A tyrosine one step from the end of the chain marks a site built from helices, strands and loops on our target, a DUF2000 family protein from Enterobacter. The binder is a 63-residue miniprotein. All structures and changes in binding described here come from computation, and none was measured in the lab.

Target sequence: MKKIVVIVDRNVETGRIANAIAHCIAGINITDYDEYETSNGITCTLSYHPIIILSEKNKNQVKNALIKADEAKLEYSFFASTMWRETPEEQVAETKSTSFDDLEVIACSIYGESEEVDKIARKFSLYR

Starting binder: SDEEEIILPFDDPGDLSKIAQLVLSSGSPVSYFREGDRYWLSFYKRRNGKRVRVYLDITKLYQ

Every replacement is made in the binder. Each trial is built on and compared with the template, meaning the best design so far.

Problem: With phenylalanine in place of Leu16 and methionine in place of Leu41, is the predicted binding worth keeping?

Solution: No, it declines sharply, and the template stays. In the template, Leu16 on the first helix rests against target Ala18, Ile21 and Tyr127, while Leu41 on the third strand meets target Asn19 and Ala22. The variant has no reliable pose. Both new residues are hydrophobic, so shape may be the difficulty.

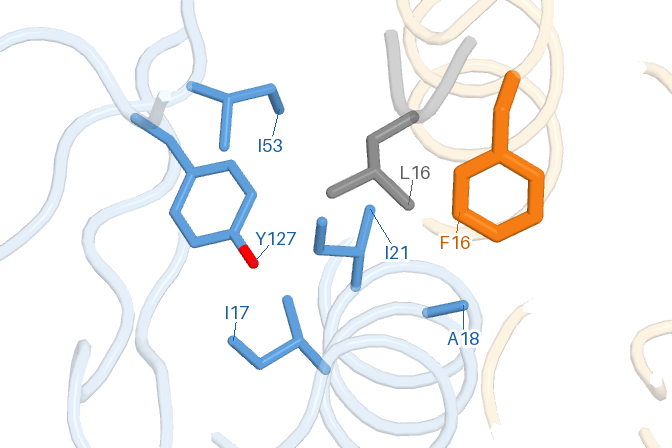
Phenylalanine in place of Leu16, overlaid on the earlier pose near target Ile21 and Tyr127, with the old side chain gray, the new one orange and target residues blue. Each close-up shows one of several predicted models, with close polar atoms joined by dashes; some don't hold up in repeat predictions, and the text doesn't count them.

Problem: Characterise the predicted outcome of lysine in place of Pro13 and alanine in place of Ser25.

Solution: Binding is predicted to improve, and this becomes the template. Ser25 only grazes target Ile30 and Thr45, whereas the small, helix-friendly alanine settles against target Cys44. Lys13, in a loop, has less contact with target Thr14 than proline has. Binder Ser17 and Ile19 gain contacts as Leu16 and Val30 each lose one, suggesting a shift in seating that either replacement could cause.

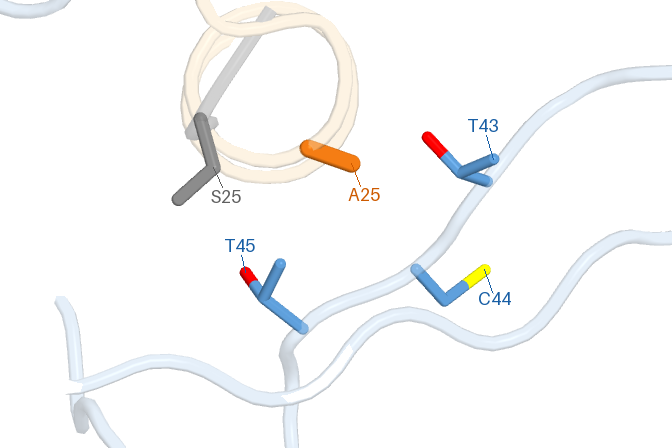
Alanine in place of Ser25 near target Cys44 and Thr45, with the old binder overlaid on the new pose.

Problem: Are methionine in place of Leu8, alanine in place of Pro29 and arginine in place of Lys45 predicted to strengthen or weaken binding?

Solution: They are predicted to weaken it greatly and are dropped. The template's strand residues Leu8 and Lys45 both touch target Ile42, and Lys45 also reaches target Thr43. Pro29 has no lasting contact but may stiffen its loop. With no dependable placement for the variant, the cause stays open.

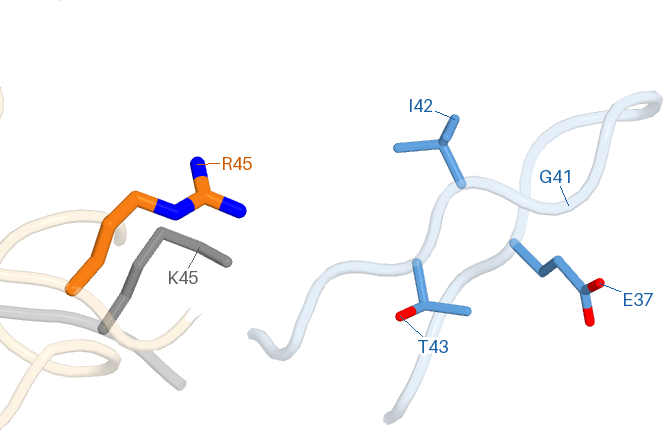
Arginine in place of Lys45 near target Ile42 and Thr43.

Problem: Could isoleucine in place of Leu8 and lysine in place of Gly27 tighten the modelled hold on the target?

Solution: Yes, the modelled hold is tighter, and both enter the template. Gly27, in a loop, makes no regular contact. Lysine there lies against target Tyr33 and forms a salt bridge with target Glu35, a plausible use of its long carbon chain and charged tip. Ile8 gives up the contact with target Ile42, while binder Lys13 now sits against target Thr14.

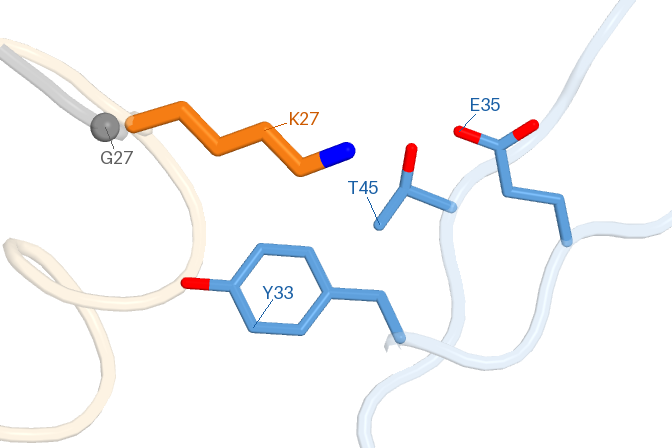
Lysine in place of Gly27 near target Tyr33 and Glu35.

Problem: With tryptophan in place of Leu16, leucine in place of Val23 and proline in place of Leu24, is the predicted binding worth keeping?

Solution: No, it falls steeply, and the template stands. All three lie on the first helix. Val23 fits against target Ala22, Ile25 and Ala26, and Leu24 sits among target Ile4, Ile25, Ile30 and Ile51. No trustworthy pose emerges. Larger side chains may crowd this face, and proline, lacking a backbone NH, may distort the helix.

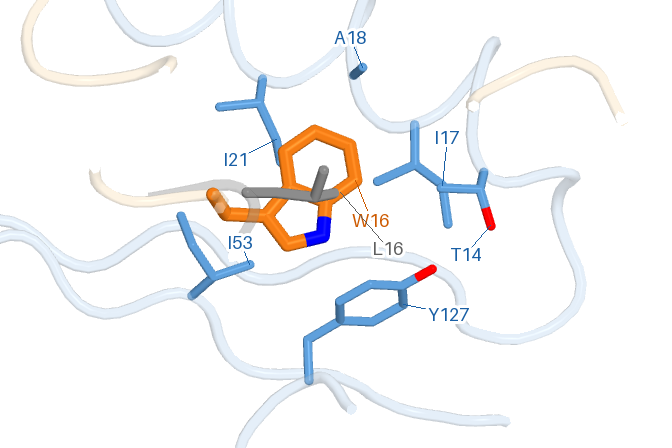
Tryptophan in place of Leu16, overlaid on the earlier pose near target Ile17, Ile21 and Tyr127.

Problem: Characterise the predicted outcome of glutamine in place of both Leu41 and Leu61.

Solution: Predicted binding is badly impaired, the pose is uncertain, and neither is kept. The template's Leu61, in the closing loop, leans on target Thr14 and shares a backbone hydrogen bond with target Gly15. Glutamine could still offer that bond, so the loss more likely reflects polar amides displacing hydrophobic packing at one or both positions.

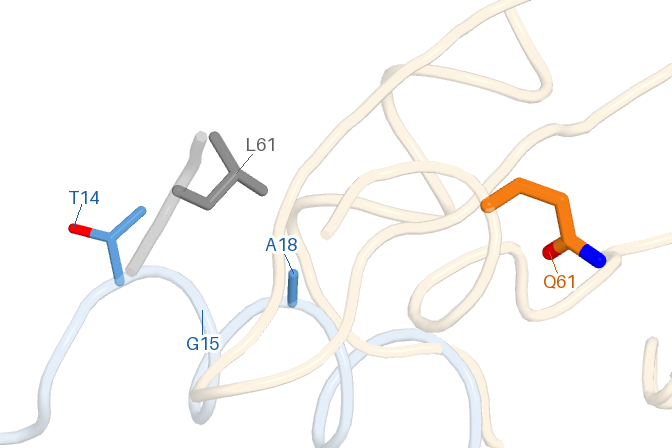
Glutamine in place of Leu61, overlaid on the earlier pose near target Thr14 and Gly15.

Problem: Are leucine in place of Tyr32 and isoleucine in place of Leu41 predicted to strengthen or weaken binding?

Solution: They are predicted to weaken it considerably, leaving the template unchanged. Leu32, on the second strand, still touches target Asn19. Ile41 keeps target Ala22 but trades Asn19 for Ala18. Binder Leu16 loses target Ile17, and binder Val30 loses its backbone hydrogen bond to target His23. Reshaping these strand residues may therefore disturb the fit some distance away.

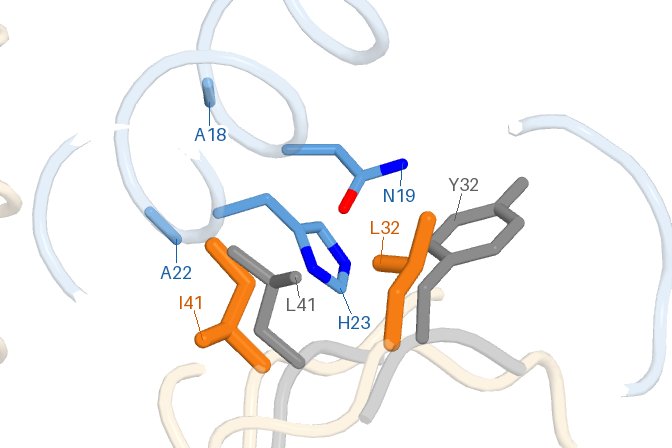
Isoleucine in place of Leu41 and leucine in place of Tyr32 near target Ala18, Asn19 and Ala22.

Problem: Could asparagine in place of Leu16 and serine in place of Val30 tighten the modelled hold?

Solution: No, the modelled hold is far looser, and both are discarded. In the template, Leu16 touches target Thr14, Ile17, Ile21 and Tyr127, and Val30 covers target Ala26 from a loop. The variant cannot be placed with confidence, perhaps because polar groups shed water for little return on these largely nonpolar surfaces.

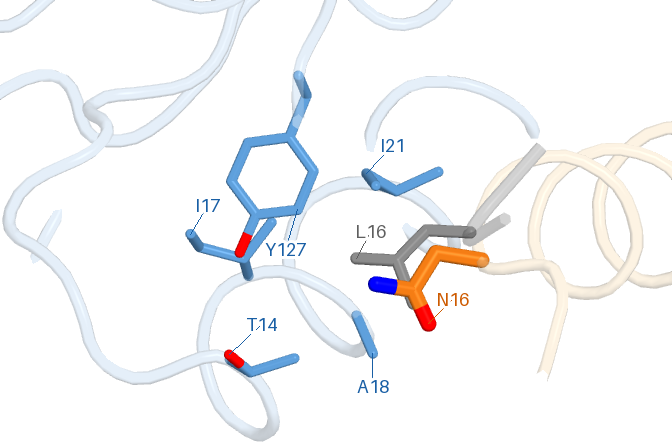
Asparagine in place of Leu16, overlaid on the earlier pose near target Ile17 and Ile21.

Problem: With threonine in place of both Leu24 and Leu61, is the predicted binding worth keeping?

Solution: No, it drops a long way, with no settled pose, so the template stays. Threonine is shorter and more polar than leucine. It may fail to fill the target's isoleucine cluster around binder position 24, or to cover target Thr14 from position 61.

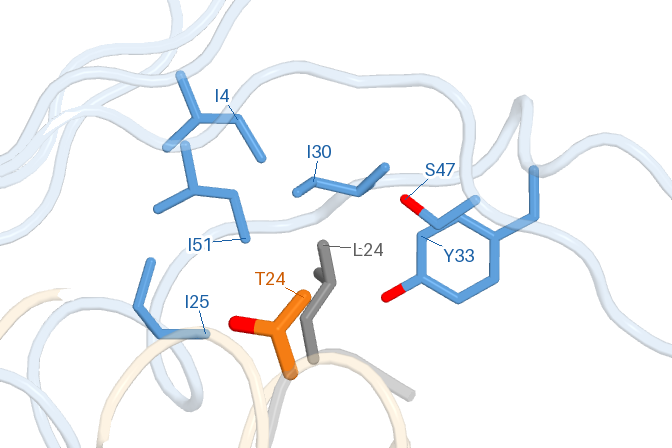
Threonine in place of Leu24, overlaid on the earlier pose near target Ile4, Ile25, Ile30 and Ile51.

Problem: Characterise the predicted outcome of methionine in place of Ser17, isoleucine in place of Val23 and lysine in place of Tyr62.

Solution: Predicted binding is severely impaired, and none is retained. The template's Ser17 touches target Ile53, while Tyr62 lies over target Glu13 and Gly15 and hydrogen-bonds to the latter's backbone. The variant's position is unresolved. Added bulk on the helix or loss of the flat ring could be responsible.

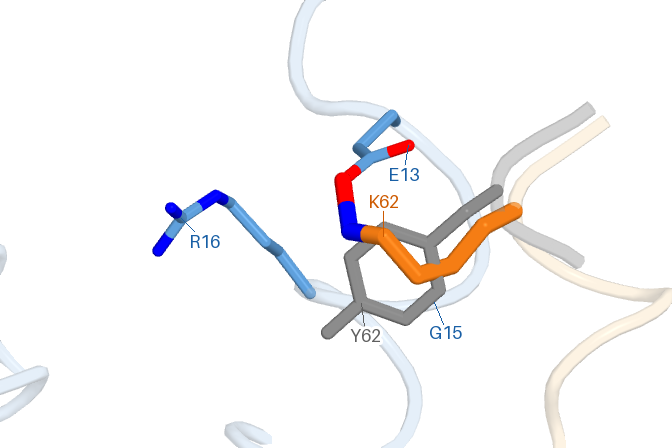
Lysine in place of Tyr62 near target Glu13, Gly15 and Arg16.

Problem: Are asparagine in place of Ser17 and phenylalanine in place of Tyr62 predicted to strengthen or weaken binding?

Solution: Neither; predicted binding stays about the same, and so does the template. Asn17 exchanges contact with target Ile53 for a hydrogen bond to the backbone of target Ile51. Phe62 loses tyrosine's hydrogen bond but still covers target Glu13 and Gly15. Binder Lys13 and Ile19 each lose a contact. The hydroxyl looks dispensable, unless the new bond compensates for it.

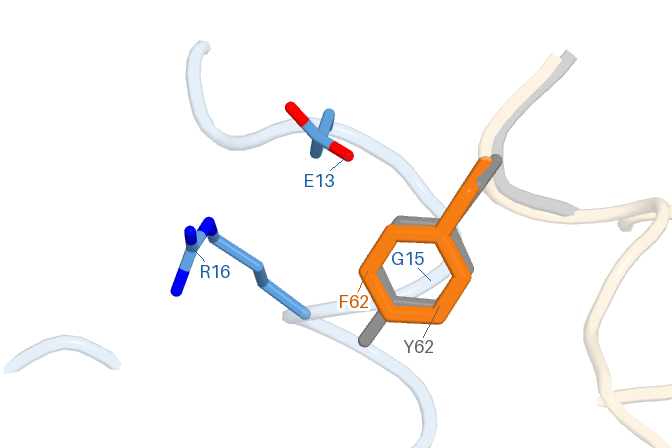
Phenylalanine in place of Tyr62 near target Glu13, Gly15 and Arg16.

Problem: Could tryptophan in place of Ala20, tyrosine in place of Val30 and phenylalanine in place of Tyr32 tighten the modelled hold?

Solution: No, it is predicted to loosen greatly, and the template is retained. Ala20 nestles against target Ile25 and Ile51, and Val30 lies close to the target helix at His23 and Ala26. No credible pose results, possibly because large rings at these close approaches push the proteins apart.

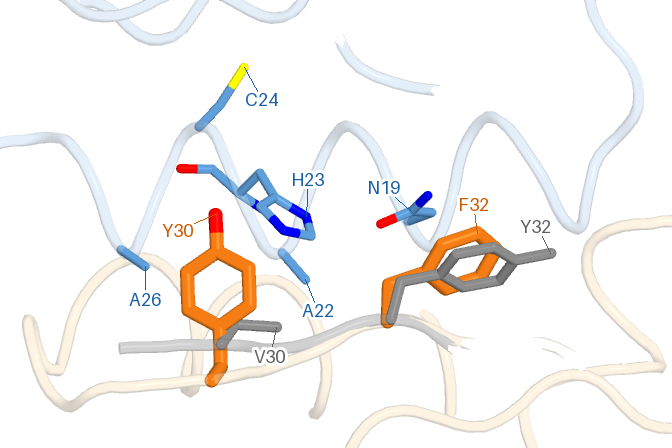
Tyrosine in place of Val30 and phenylalanine in place of Tyr32, overlaid on the earlier pose near target Asn19, His23 and Ala26.

Problem: With glutamine in place of Leu41 and tryptophan in place of Tyr62, is the predicted binding worth keeping?

Solution: No, it declines heavily, the placement is unreliable, and both are dropped. Glutamine again brings a polar group to the spot facing target Ala22. Tryptophan may be too broad beside target Gly15, but its own effect cannot be separated.

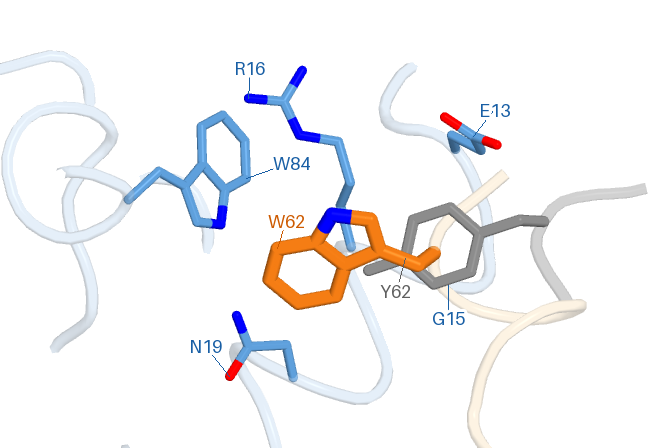
Tryptophan in place of Tyr62, overlaid on the earlier pose near target Glu13, Gly15 and Arg16.

Problem: Characterise the predicted outcome of methionine in place of Ala20 and arginine in place of Gln21.

Solution: Predicted binding is much impaired, so the template stands. Met20 keeps alanine's partners and adds target Val6, Ile21 and Ile53. Arg21 retains glutamine's contact with target Ile51 and hydrogen-bonds to the backbone of target His49. Yet binder Leu16, Ser17 and Ile19 each lose a partner, while Lys13 reaches target Arg128 and Leu16 meets target Ala18. The new contacts do not explain the decline, though the reshuffling suggests a displaced helix.

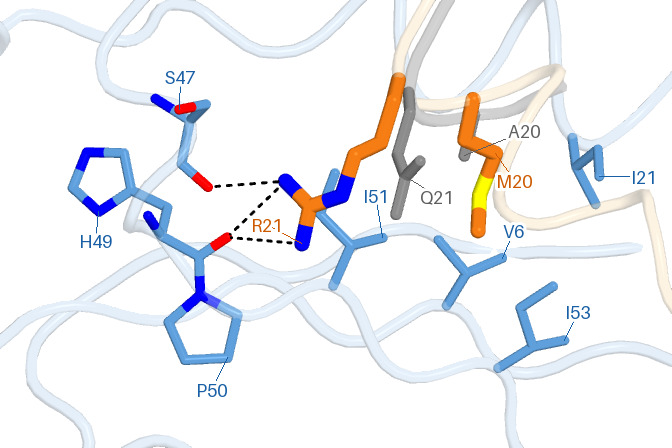
Methionine in place of Ala20 and arginine in place of Gln21 near target Ile21, His49, Ile51 and Ile53.

Problem: Are phenylalanine in place of Leu16 and proline in place of Leu24 predicted to strengthen or weaken binding?

Solution: They are predicted to weaken it drastically, with no convincing pose, and are set aside. Together they remove the leucines that meet target Ile21 and Ile25. Each has appeared in an earlier losing variant, but neither has been tried alone.

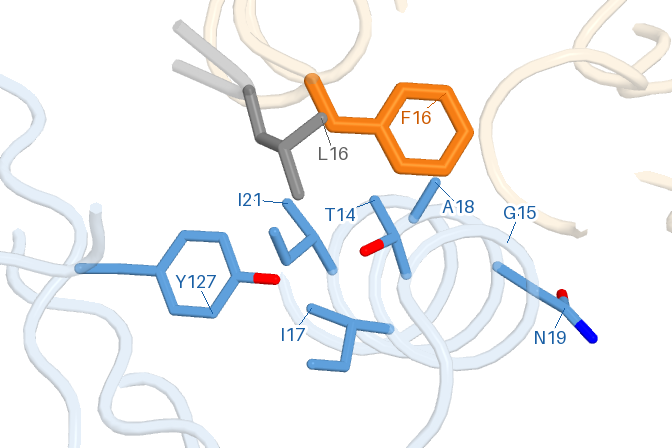
Phenylalanine in place of Leu16, overlaid on the earlier pose near target Ile17, Ile21 and Tyr127.

Problem: Could isoleucine in place of Leu16, glutamate in place of Leu24 and lysine in place of Tyr62 tighten the modelled hold?

Solution: No, the modelled hold is much looser and the pose undetermined, so the template remains. Glutamate would bury a charge among the target's isoleucines, a likely cost. That could mask any effect of isoleucine's different branching or of losing the ring over target Gly15.

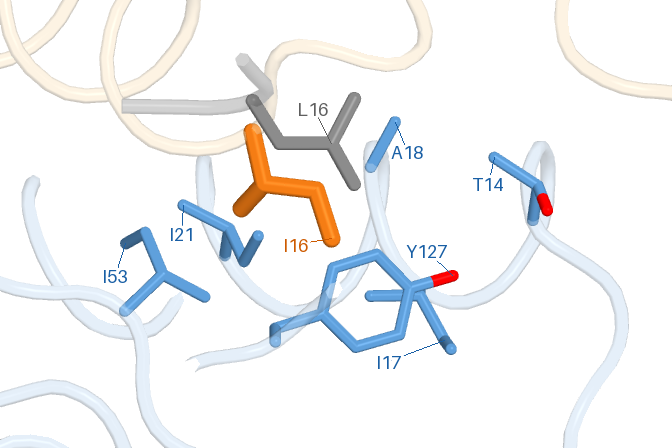
Isoleucine in place of Leu16, overlaid on the earlier pose near target Ile17, Ile21 and Tyr127.

Problem: With methionine in place of Lys45, lysine in place of Arg46 and phenylalanine in place of Tyr62, is the predicted binding worth keeping?

Solution: Yes, it improves, and all three join the template. Beforehand, neither Lys45 nor Arg46 holds a stable contact. Now Met45 lies on target Ile42, a good hydrophobic match, and Lys46 pairs its backbone with target Thr43. Phe62 gives up the hydroxyl's bond but adds contact with target Arg16. Binder Ala25 gains backbone hydrogen bonds to target Thr45 and Leu24 reaches target Ser47, although Ser17 leaves target Ile53. Closer engagement of the target's strand may explain the gain.

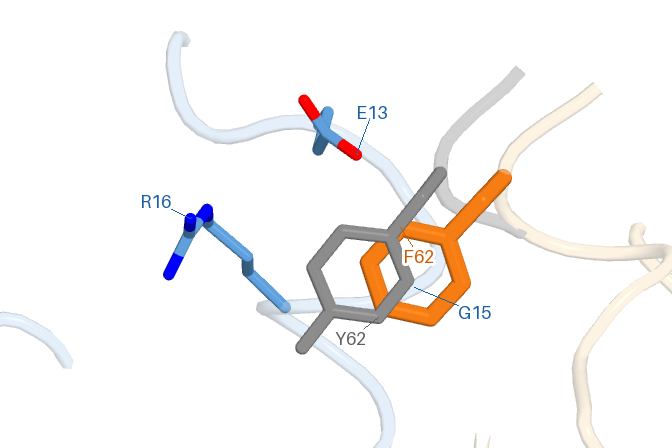
Phenylalanine in place of Tyr62 near target Glu13, Gly15 and Arg16.

Problem: Characterise the predicted outcome of glutamate in place of Lys27 and arginine in place of Leu41.

Solution: Predicted binding is strongly impaired, no firm pose is found, and both are rejected. The template's Lys27 lies along target Tyr33 and Thr45. Reversing its charge might repel target Glu35, while arginine puts a long, charged side chain where leucine covers target Asn19 and Ala22.

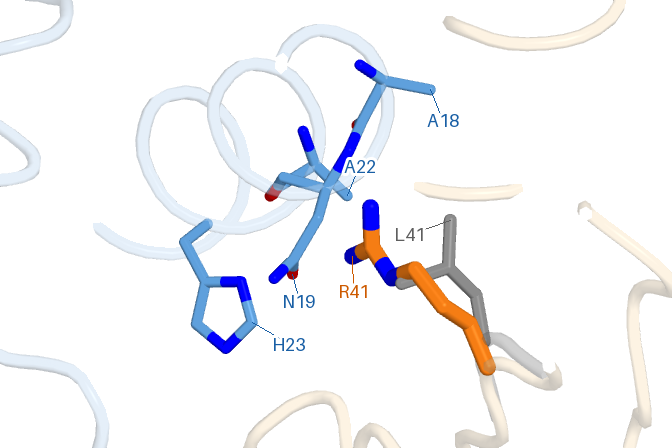
Arginine in place of Leu41, overlaid on the earlier pose near target Asn19 and Ala22.

The best design carries Ile8, Lys13, Ala25, Lys27, Met45, Lys46 and Phe62. It has a confidently modelled interface and is predicted to bind far better than the starting binder.

Final binder: SDEEEIIIPFDDKGDLSKIAQLVLASKSPVSYFREGDRYWLSFYMKRNGKRVRVYLDITKLFQ

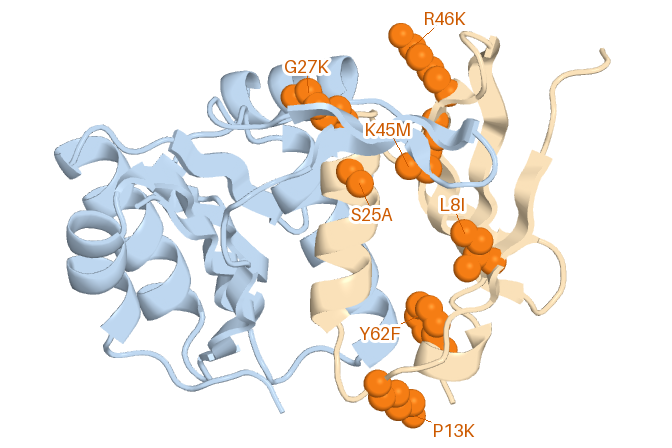
The final complex, with the target pale blue, the binder pale orange and side chains that differ from the start as orange spheres.

For this target, the predictions favor a closely fitted hydrophobic helix: binder Leu16 against target Ile17, Ile21 and Tyr127, compact Ala20 and Val23 against target Ile25, and Leu24 in the isoleucine cluster. Binder Val30, Tyr32 and Leu41 cover the target helix from Asn19 to Ala26, while Leu61 and a phenylalanine or tyrosine at 62 cap it around Gly15.

At the edge, they favor binder Lys27 along target Tyr33, although its salt bridge does not persist in the final model, and Met45 on target Ile42. Backbone hydrogen bonds from binder Ala25 and Lys46 secure target Thr45 and Thr43.

The predictions discourage extra bulk at binder positions 20, 23 and 30, proline in the helix, and polar, charged or even reshaped hydrophobic substitutes for the leucines at 16, 24, 41 and 61. Because replacements always come in groups, these preferences are inferred from the pattern across trials.